# Fitting an antibody to an acidic face of a DUF1508 protein

A surface lined with carboxylates is awkward to bind, because covering those groups strips away water that must be replaced with other polar partners. This site on a DUF1508 domain-containing protein from Alphaproteobacteria poses that problem, with an acidic helix lying beside aromatic side chains and exposed backbone.

Target sequence: MKRETANRLCPRLGGMLEVIIERWTNPDGSTDYMWSVWQSGNRIQMSGTYPTSDAAEADAFEFCTETLNGTPDRVSRL

Starting antibody Fv: VH: EVQLQESGTELVKPGASVKISCKASGYDFDGNTTHWVKQRPEQGLEWIGYINDFNGDTKYNEKFKVKATLTADQSSSTAYMQLNSLTSEDSAVYFCKRRFYKGGLRDYWGQGTTLTVSS VL: DIELTQSPSSLSASLGGKVTITCKASQDIRYFLGWYQHKPGKGPRLLIHYKGRLAPGIPSRFRGSGSGRDYSFSISNLEGGDIATYYCLQSKGDWTFGGGTKLEIK

Here is the predicted structure of the unmutated complex.
Amino acid sequence: MKRETANRLCPRLGGMLEVIIERWTNPDGSTDYMWSVWQSGNRIQMSGTYPTSDAAEADAFEFCTETLNGTPDRVSRL
Amino acid sequence: EVQLQESGTELVKPGASVKISCKASGYDFDGNTTHWVKQRPEQGLEWIGYINDFNGDTKYNEKFKVKATLTADQSSSTAYMQLNSLTSEDSAVYFCKRRFYKGGLRDYWGQGTTLTVSS
Amino acid sequence: DIELTQSPSSLSASLGGKVTITCKASQDIRYFLGWYQHKPGKGPRLLIHYKGRLAPGIPSRFRGSGSGRDYSFSISNLEGGDIATYYCLQSKGDWTFGGGTKLEIK
């Protein structure tokens, strides 16, 4: 299976890197956190679940620097 | 199980070139950037550069811009580093590394490729 | 380039003890600092990453802290398996590593 290079990860397209961290409350009252990284309105990557917002943030930020060669310009928590 | 398998130890003559490979195996993934690092015992660790496996984008530490050429073959999940015009200063252990983020951050390094340039 | 000054270059400590290693950056790196353990014959192992978070599977006796330019790393309850060289790595800019700290345990 061949991966598409231009459509999935485009760290050279420019534009603002935004990290969104979402909090989800489960029916049993526990919470899960997820991150997604966006550039110029397009979602570049999303995560599975994390037990804390800080863990999600750490992985999202490391994704930006390791994979996209950039640091987040904005972090939003929903 | 995810592994990064580097090519084996190399013994080469000054002036030659070598191409080191780094093959990812196991679960394949959302990680797509391979970084390369040089280790010499008295010099510590030095970052050489990276390559994005999907689009071929590269960035090099200026010190290695002429010495190293990074390429990748996404169909085989293999990244390559060619080192040119070898001298004794190039004798070192060379590591590749990748990260995978599906299901949480996982940081993987190859086992290291020992390059010996003998005069 | 962002320079990292790691101290000390070597340490000797006893089993069950505690050691602390520092890493100072030449400019604000906004928590983009990781700590790695390196043993001969193996690839480096990530211990601590962004904002002092433990990597998956790393026990809490490893700890990272710091902000801005000044970061520290400690190992408590030292075990024989902790004999290694430790490095800090900043990833805010083009990657640079600290000079390393060789840890021996008596």

Every structure and outcome here was computed, not measured. The binder's chains are called VH and VL, and numbering runs sequentially along each chain rather than following an antibody scheme. Each variant was built on the running best and compared with it.

1. VH F29S replaced a CDR-H1 phenylalanine that had no stable contact with the target. The change was predicted to be harmless. Serine made no stable contact either, and although CDR-H3 lost a few interactions, the starting design remained the running best.

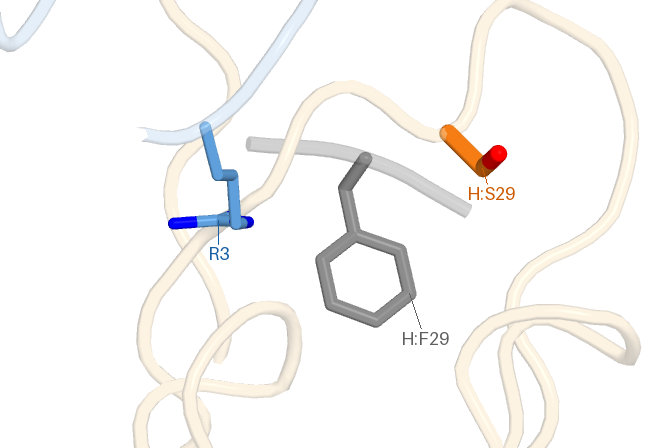
VH F29S near target Arg3, with the old side chain gray, the new one orange and target residues blue. Only one of the repeated predictions is pictured each time, with dashes for its possible hydrogen bonds; the text follows the consensus of the predictions, so the two can differ.

2. VH R99Y, VH Y101N and VL S91T came together. VH Arg99 had formed salt bridges with target Glu62 and Glu66, VH Tyr101 had packed against target Trp35, Glu62 and Phe63, and VL Ser91 had grazed target Thr65. Predicted binding was weaker. No reliable pose emerged. Losing a countercharge and an aromatic ring could both have mattered, but the effects could not be separated.

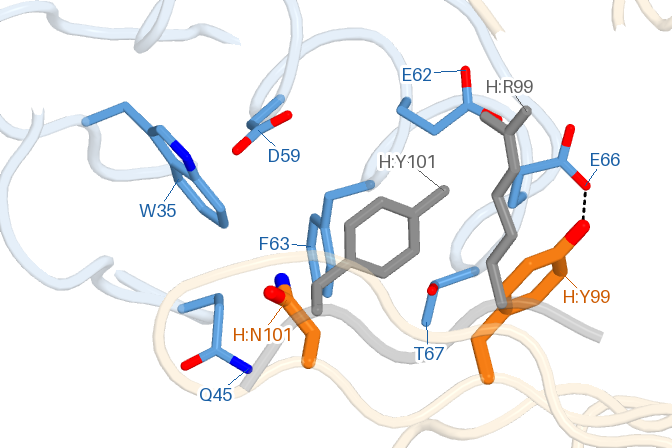
VH Y101N and R99Y with target Trp35, Glu62, Phe63 and Glu66.

3. VH N32F put a large ring in place of an asparagine that only brushed target Thr67. This was computed to be unfavorable. The model could not place the variant with confidence, leaving the cause unclear.

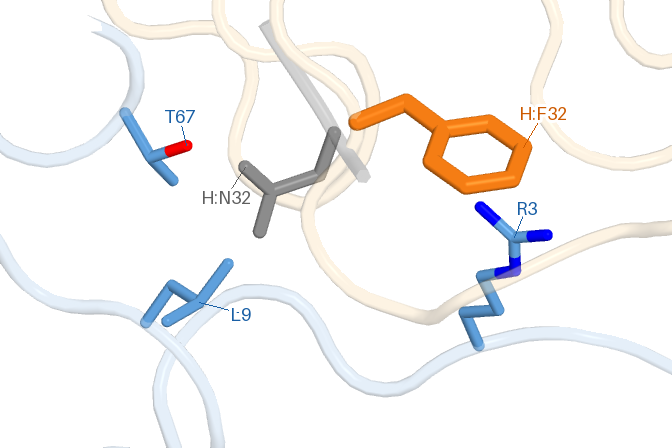
VH N32F with target Arg3, Leu9 and Thr67.

4. VH T33A trimmed a threonine that lay against target Thr67 and hydrogen-bonded to its backbone. The result was a large predicted gain, and this variant became the running best. Alanine kept the packing, VH His35 now packed against target Glu66, and the VH Asp30 backbone bonded to target Gln45. The smaller side chain may have let CDR-H1 sit more snugly, outweighing the lost bond and the new proximity of VH Asp107 to the like-charged target Glu66.

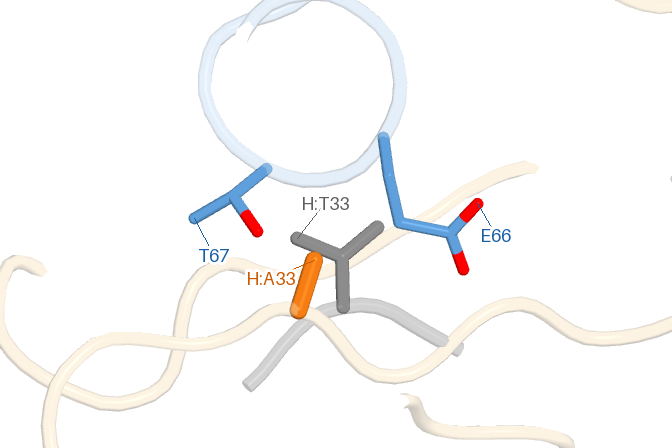
VH T33A with target Glu66 and Thr67.

5. VH N52F, VH G104I and VL F32M were combined. VH Asn52 had bonded to the target Thr67 backbone, VH Gly104 had skimmed target Tyr50 and Asp59, and VL Phe32 had rested on target Phe61, Thr65 and Thr71. Predicted binding was far weaker, with no dependable pose. A lost hydrogen bond, crowding in CDR-H3 and the missing VL ring were all possible causes.

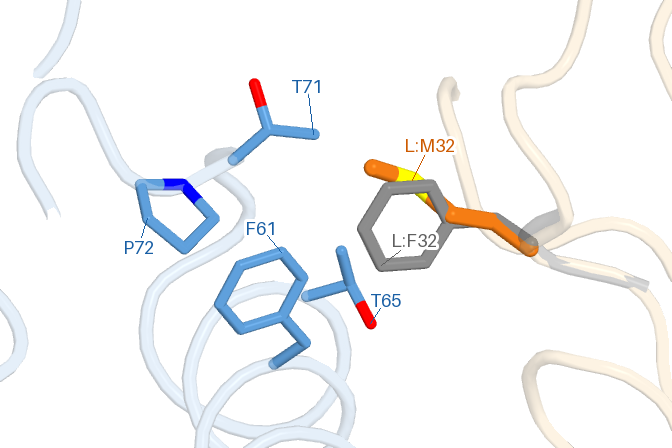
VL F32M with target Phe61, Thr65, Thr71 and Pro72.

6. VL Y50K exchanged a tyrosine that covered target Ala58, Phe61 and Glu62 for a positive charge. The change was predicted to be very harmful. The complex had no trustworthy pose. Even beside a glutamate, a flexible lysine apparently could not stand in for the broad ring.

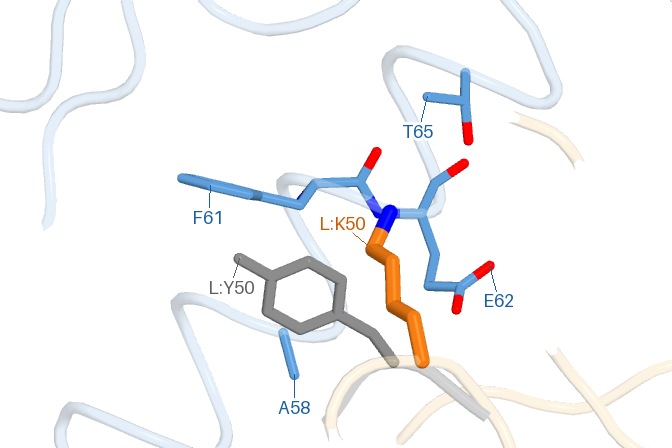
VL Y50K with target Ala58, Phe61, Glu62 and Thr65.

7. VH D57N neutralized a CDR-H2 aspartate with no lasting target contact. It was predicted to improve binding and was carried forward. Asparagine made no lasting contact either, but VL Phe32 gained packing against target Glu62, and the VL Ser91 backbone bonded to target Thr65. Less repulsion from the acidic surface is a plausible reason, though no direct contact explained the gain.

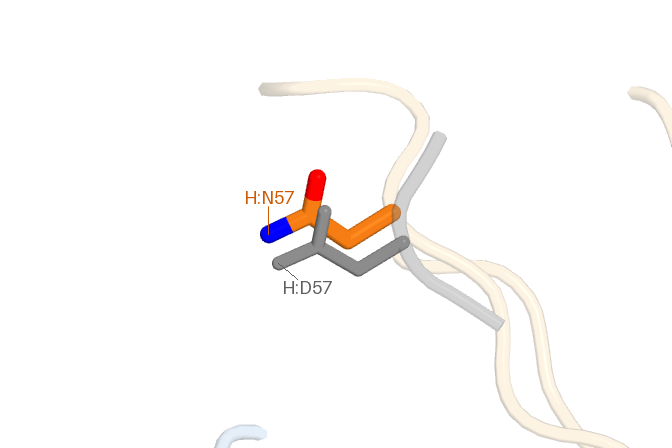
VH D57N, with no target residue close enough to draw.

8. VL R53V shortened an arginine that leaned on target Ala55. A large predicted loss followed. Valine touched target Pro51 and Ala55, and the pose shifted: VH Ala33 and VH Tyr50 left target Thr67 and Asn69, respectively, for target Glu66. These exchanges did not clearly account for the size of the loss.

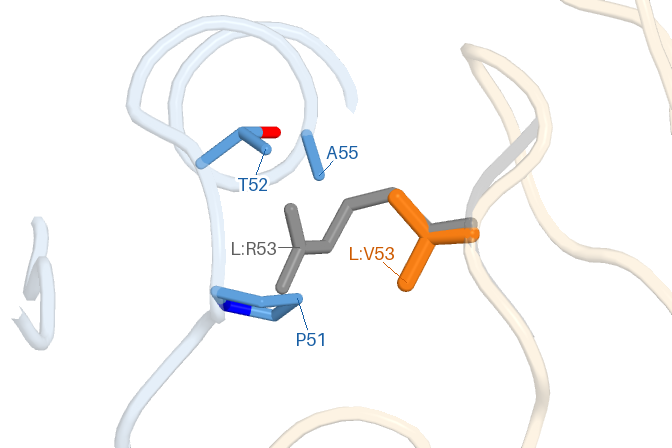
VL R53V with target Pro51, Thr52 and Ala55.

9. VH G31W added bulk where glycine had lightly touched target Gln45, Phe63 and Thr67. This was predicted to impair binding. Tryptophan did pack against target Ile44, Phe63 and Leu68, but the bond from the VH Asp30 backbone to target Gln45 disappeared, as did some packing by VH Tyr101 and VL Phe32. The ring may have won its contacts by displacing others.

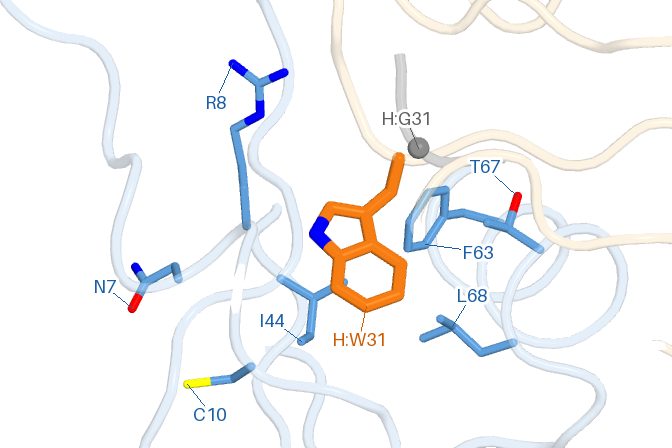
VH G31W with target Ile44, Phe63, Thr67 and Leu68.

10. VH K102Q, VL R30G and VL R53V removed three positive charges. VH Lys102 had just reached target Gly48, VL Arg30 had hydrogen-bonded to target Thr71, and VL Arg53 had lain against target Ala55. Predicted binding was stronger, and all three changes entered the running best. In a shifted pose, VH Gln102 paired backbone to backbone with target Gly48, VL Val53 met target Pro51, and VL Gly30 had no stable contact. VH His35 traded the backbone of target Glu66 for its side chain, and the VH Gly31 backbone bonded to target Thr67. Since VL R53V alone had been unfavorable, its companions may have helped the new pose settle, though neither was tested singly.

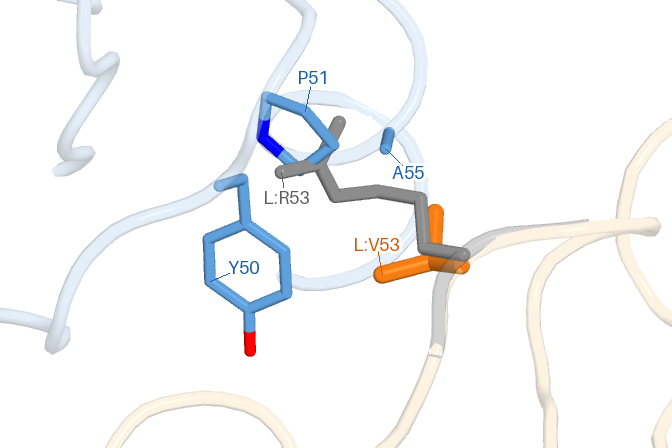
VL R53V with target Tyr50, Pro51 and Ala55.

11. VH H35N altered the histidine that hydrogen-bonded to target Glu66. The outcome was a predicted loss. Asparagine kept that bond, but links from VH Gly31 to target Thr67 and from VH Asn52 to the target Glu66 backbone vanished. Histidine's shape may have helped align these neighbors.

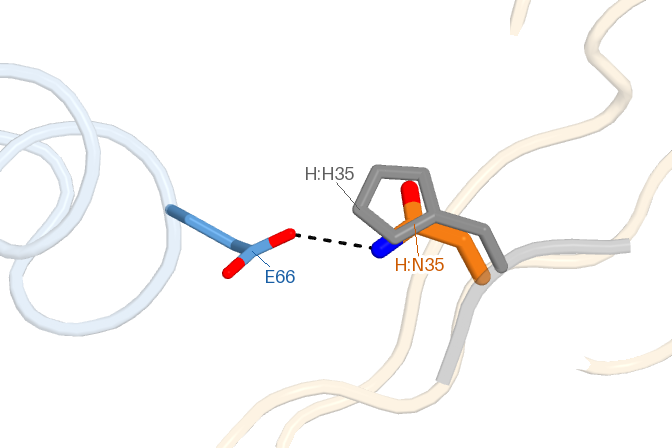
VH H35N with target Glu66.

12. VH N52D, VH G104F and VL Y50F were made at once. VH Asn52 had bonded to the backbone of target Glu66 and Thr67, and the VH Gly104 backbone to target Tyr50. VL Tyr50 had packed along the helix and bonded to target Asp59 and Glu62. The set was computed to be strongly unfavorable, and no convincing pose was found. An added negative charge, a bulkier loop or the missing hydroxyl could each have contributed.

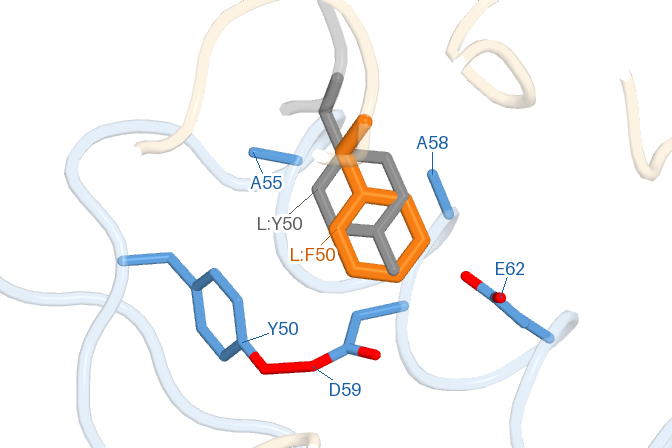
VL Y50F with target Tyr50, Ala58, Asp59 and Glu62.

13. VH G103L enlarged a CDR-H3 glycine in marginal contact with target Gly48. It was predicted to be harmful. Leucine added no real packing, while the backbones of VH Gly104 and Leu105 lost their bonds to target Tyr50. Glycine probably permitted the loop shape those bonds required.

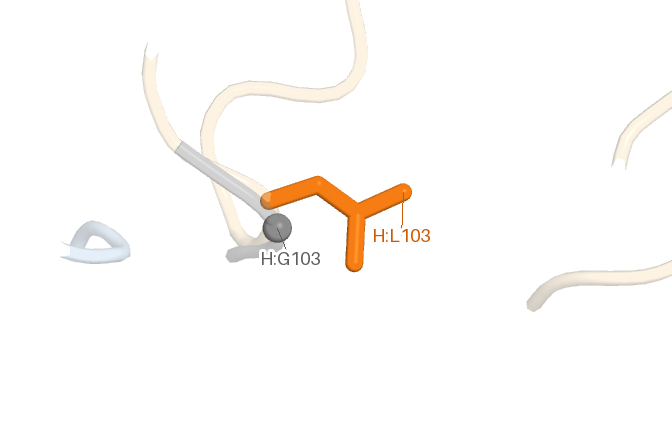
VH G103L, with no target residue within drawing range.

14. VH D30T replaced an aspartate that by now had no steady partner on the target. Predicted binding was essentially unchanged, so the running best stood. Threonine only grazed target Asn7, consistent with a peripheral position.

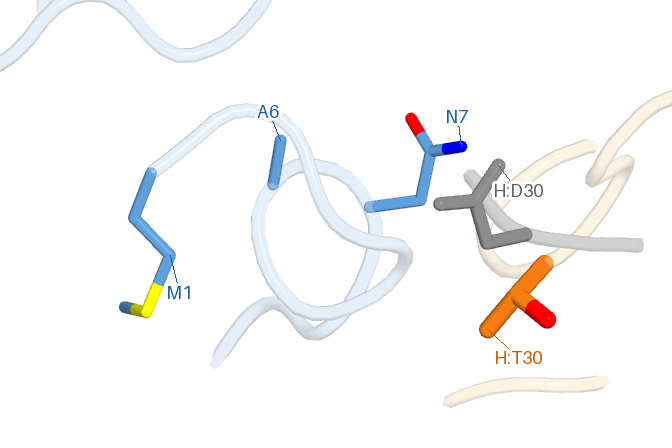
VH D30T with target Met1, Ala6 and Asn7.

15. VH Y101V removed a ring that packed against target Trp35, Gln45, Asp59 and Phe63 and hydrogen-bonded to target Glu66. This was predicted to impair binding severely. Valine retained much of the packing and a backbone bond to target Gly48, but lost target Asp59 and Glu66. VH Arg99, Gly104 and Leu105 also let go of target Tyr50, suggesting that the tyrosine had braced the whole loop.

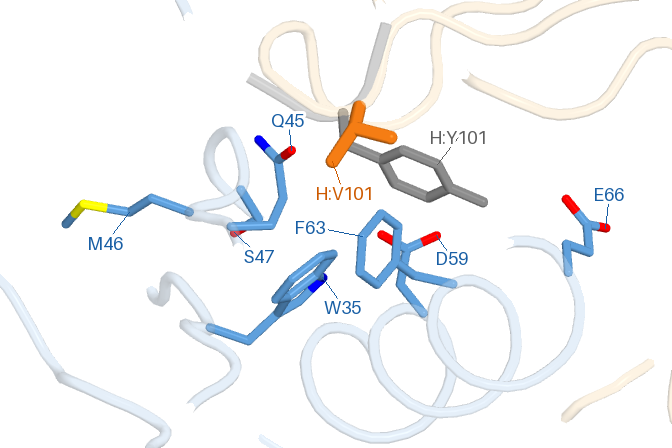
VH Y101V with target Trp35, Gln45, Asp59, Phe63 and Glu66.

16. VH D30T returned alongside VH Q102S and VL K92R. Of the old residues, only VH Gln102 had a steady contact, its backbone bond with target Gly48. The combination was computed to be neutral and was not kept. VH Ser102 preserved that bond and added one to target Gln45, VH Thr30 brushed target Ala6, and VL Arg92 found no stable partner. A backbone interaction can plausibly accommodate different side chains.

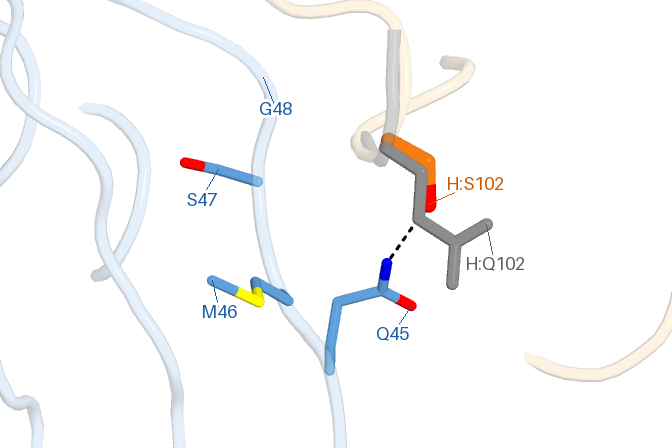
VH Q102S with target Gln45, Met46, Ser47 and Gly48.

The best design overall was variant 10, carrying VH T33A, D57N and K102Q with VL R30G and R53V. Its modelled interface was confident, and its predicted binding was far stronger than that of the starting design.

Final sequences: VH: EVQLQESGTELVKPGASVKISCKASGYDFDGNATHWVKQRPEQGLEWIGYINDFNGNTKYNEKFKVKATLTADQSSSTAYMQLNSLTSEDSAVYFCKRRFYQGGLRDYWGQGTTLTVSS VL: DIELTQSPSSLSASLGGKVTITCKASQDIGYFLGWYQHKPGKGPRLLIHYKGVLAPGIPSRFRGSGSGRDYSFSISNLEGGDIATYYCLQSKGDWTFGGGTKLEIK

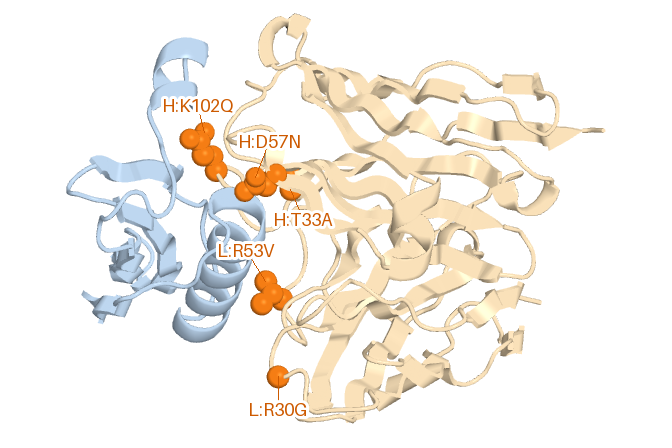
The final complex, with the target pale blue, the binder pale orange and side chains that differ from the start as orange spheres.

## What this target wants from a binder

The predictions favor two tyrosines that combine broad packing with hydrogen bonds to acids: VH Tyr101 against target Trp35, Phe63 and Glu66, and VL Tyr50 against target Ala58, Asp59 and Glu62. They also favor histidine at VH 35, facing target Glu66. VH Arg99 paired with target Asp59 and VH Asn52 bonded to the helix backbone in the final model, although neither was changed in isolation.

Around these anchors, the models favor small residues: alanine at VH 33, glycine at VH 31, and glycine at VH 103, where the CDR-H3 backbone meets target Gly48 and Tyr50. Neutral asparagine was preferred to aspartate at VH 57, while VH 29 and 30 tolerated the small polar replacements tried.

The predictions argue against adding bulk at VH 31, 32 or 103, shrinking VH Tyr101, or swapping VL Tyr50 for lysine merely because the target is acidic. Valine at VL 53 was favored only together with VH Gln102 and VL Gly30, so it should not be borrowed on its own.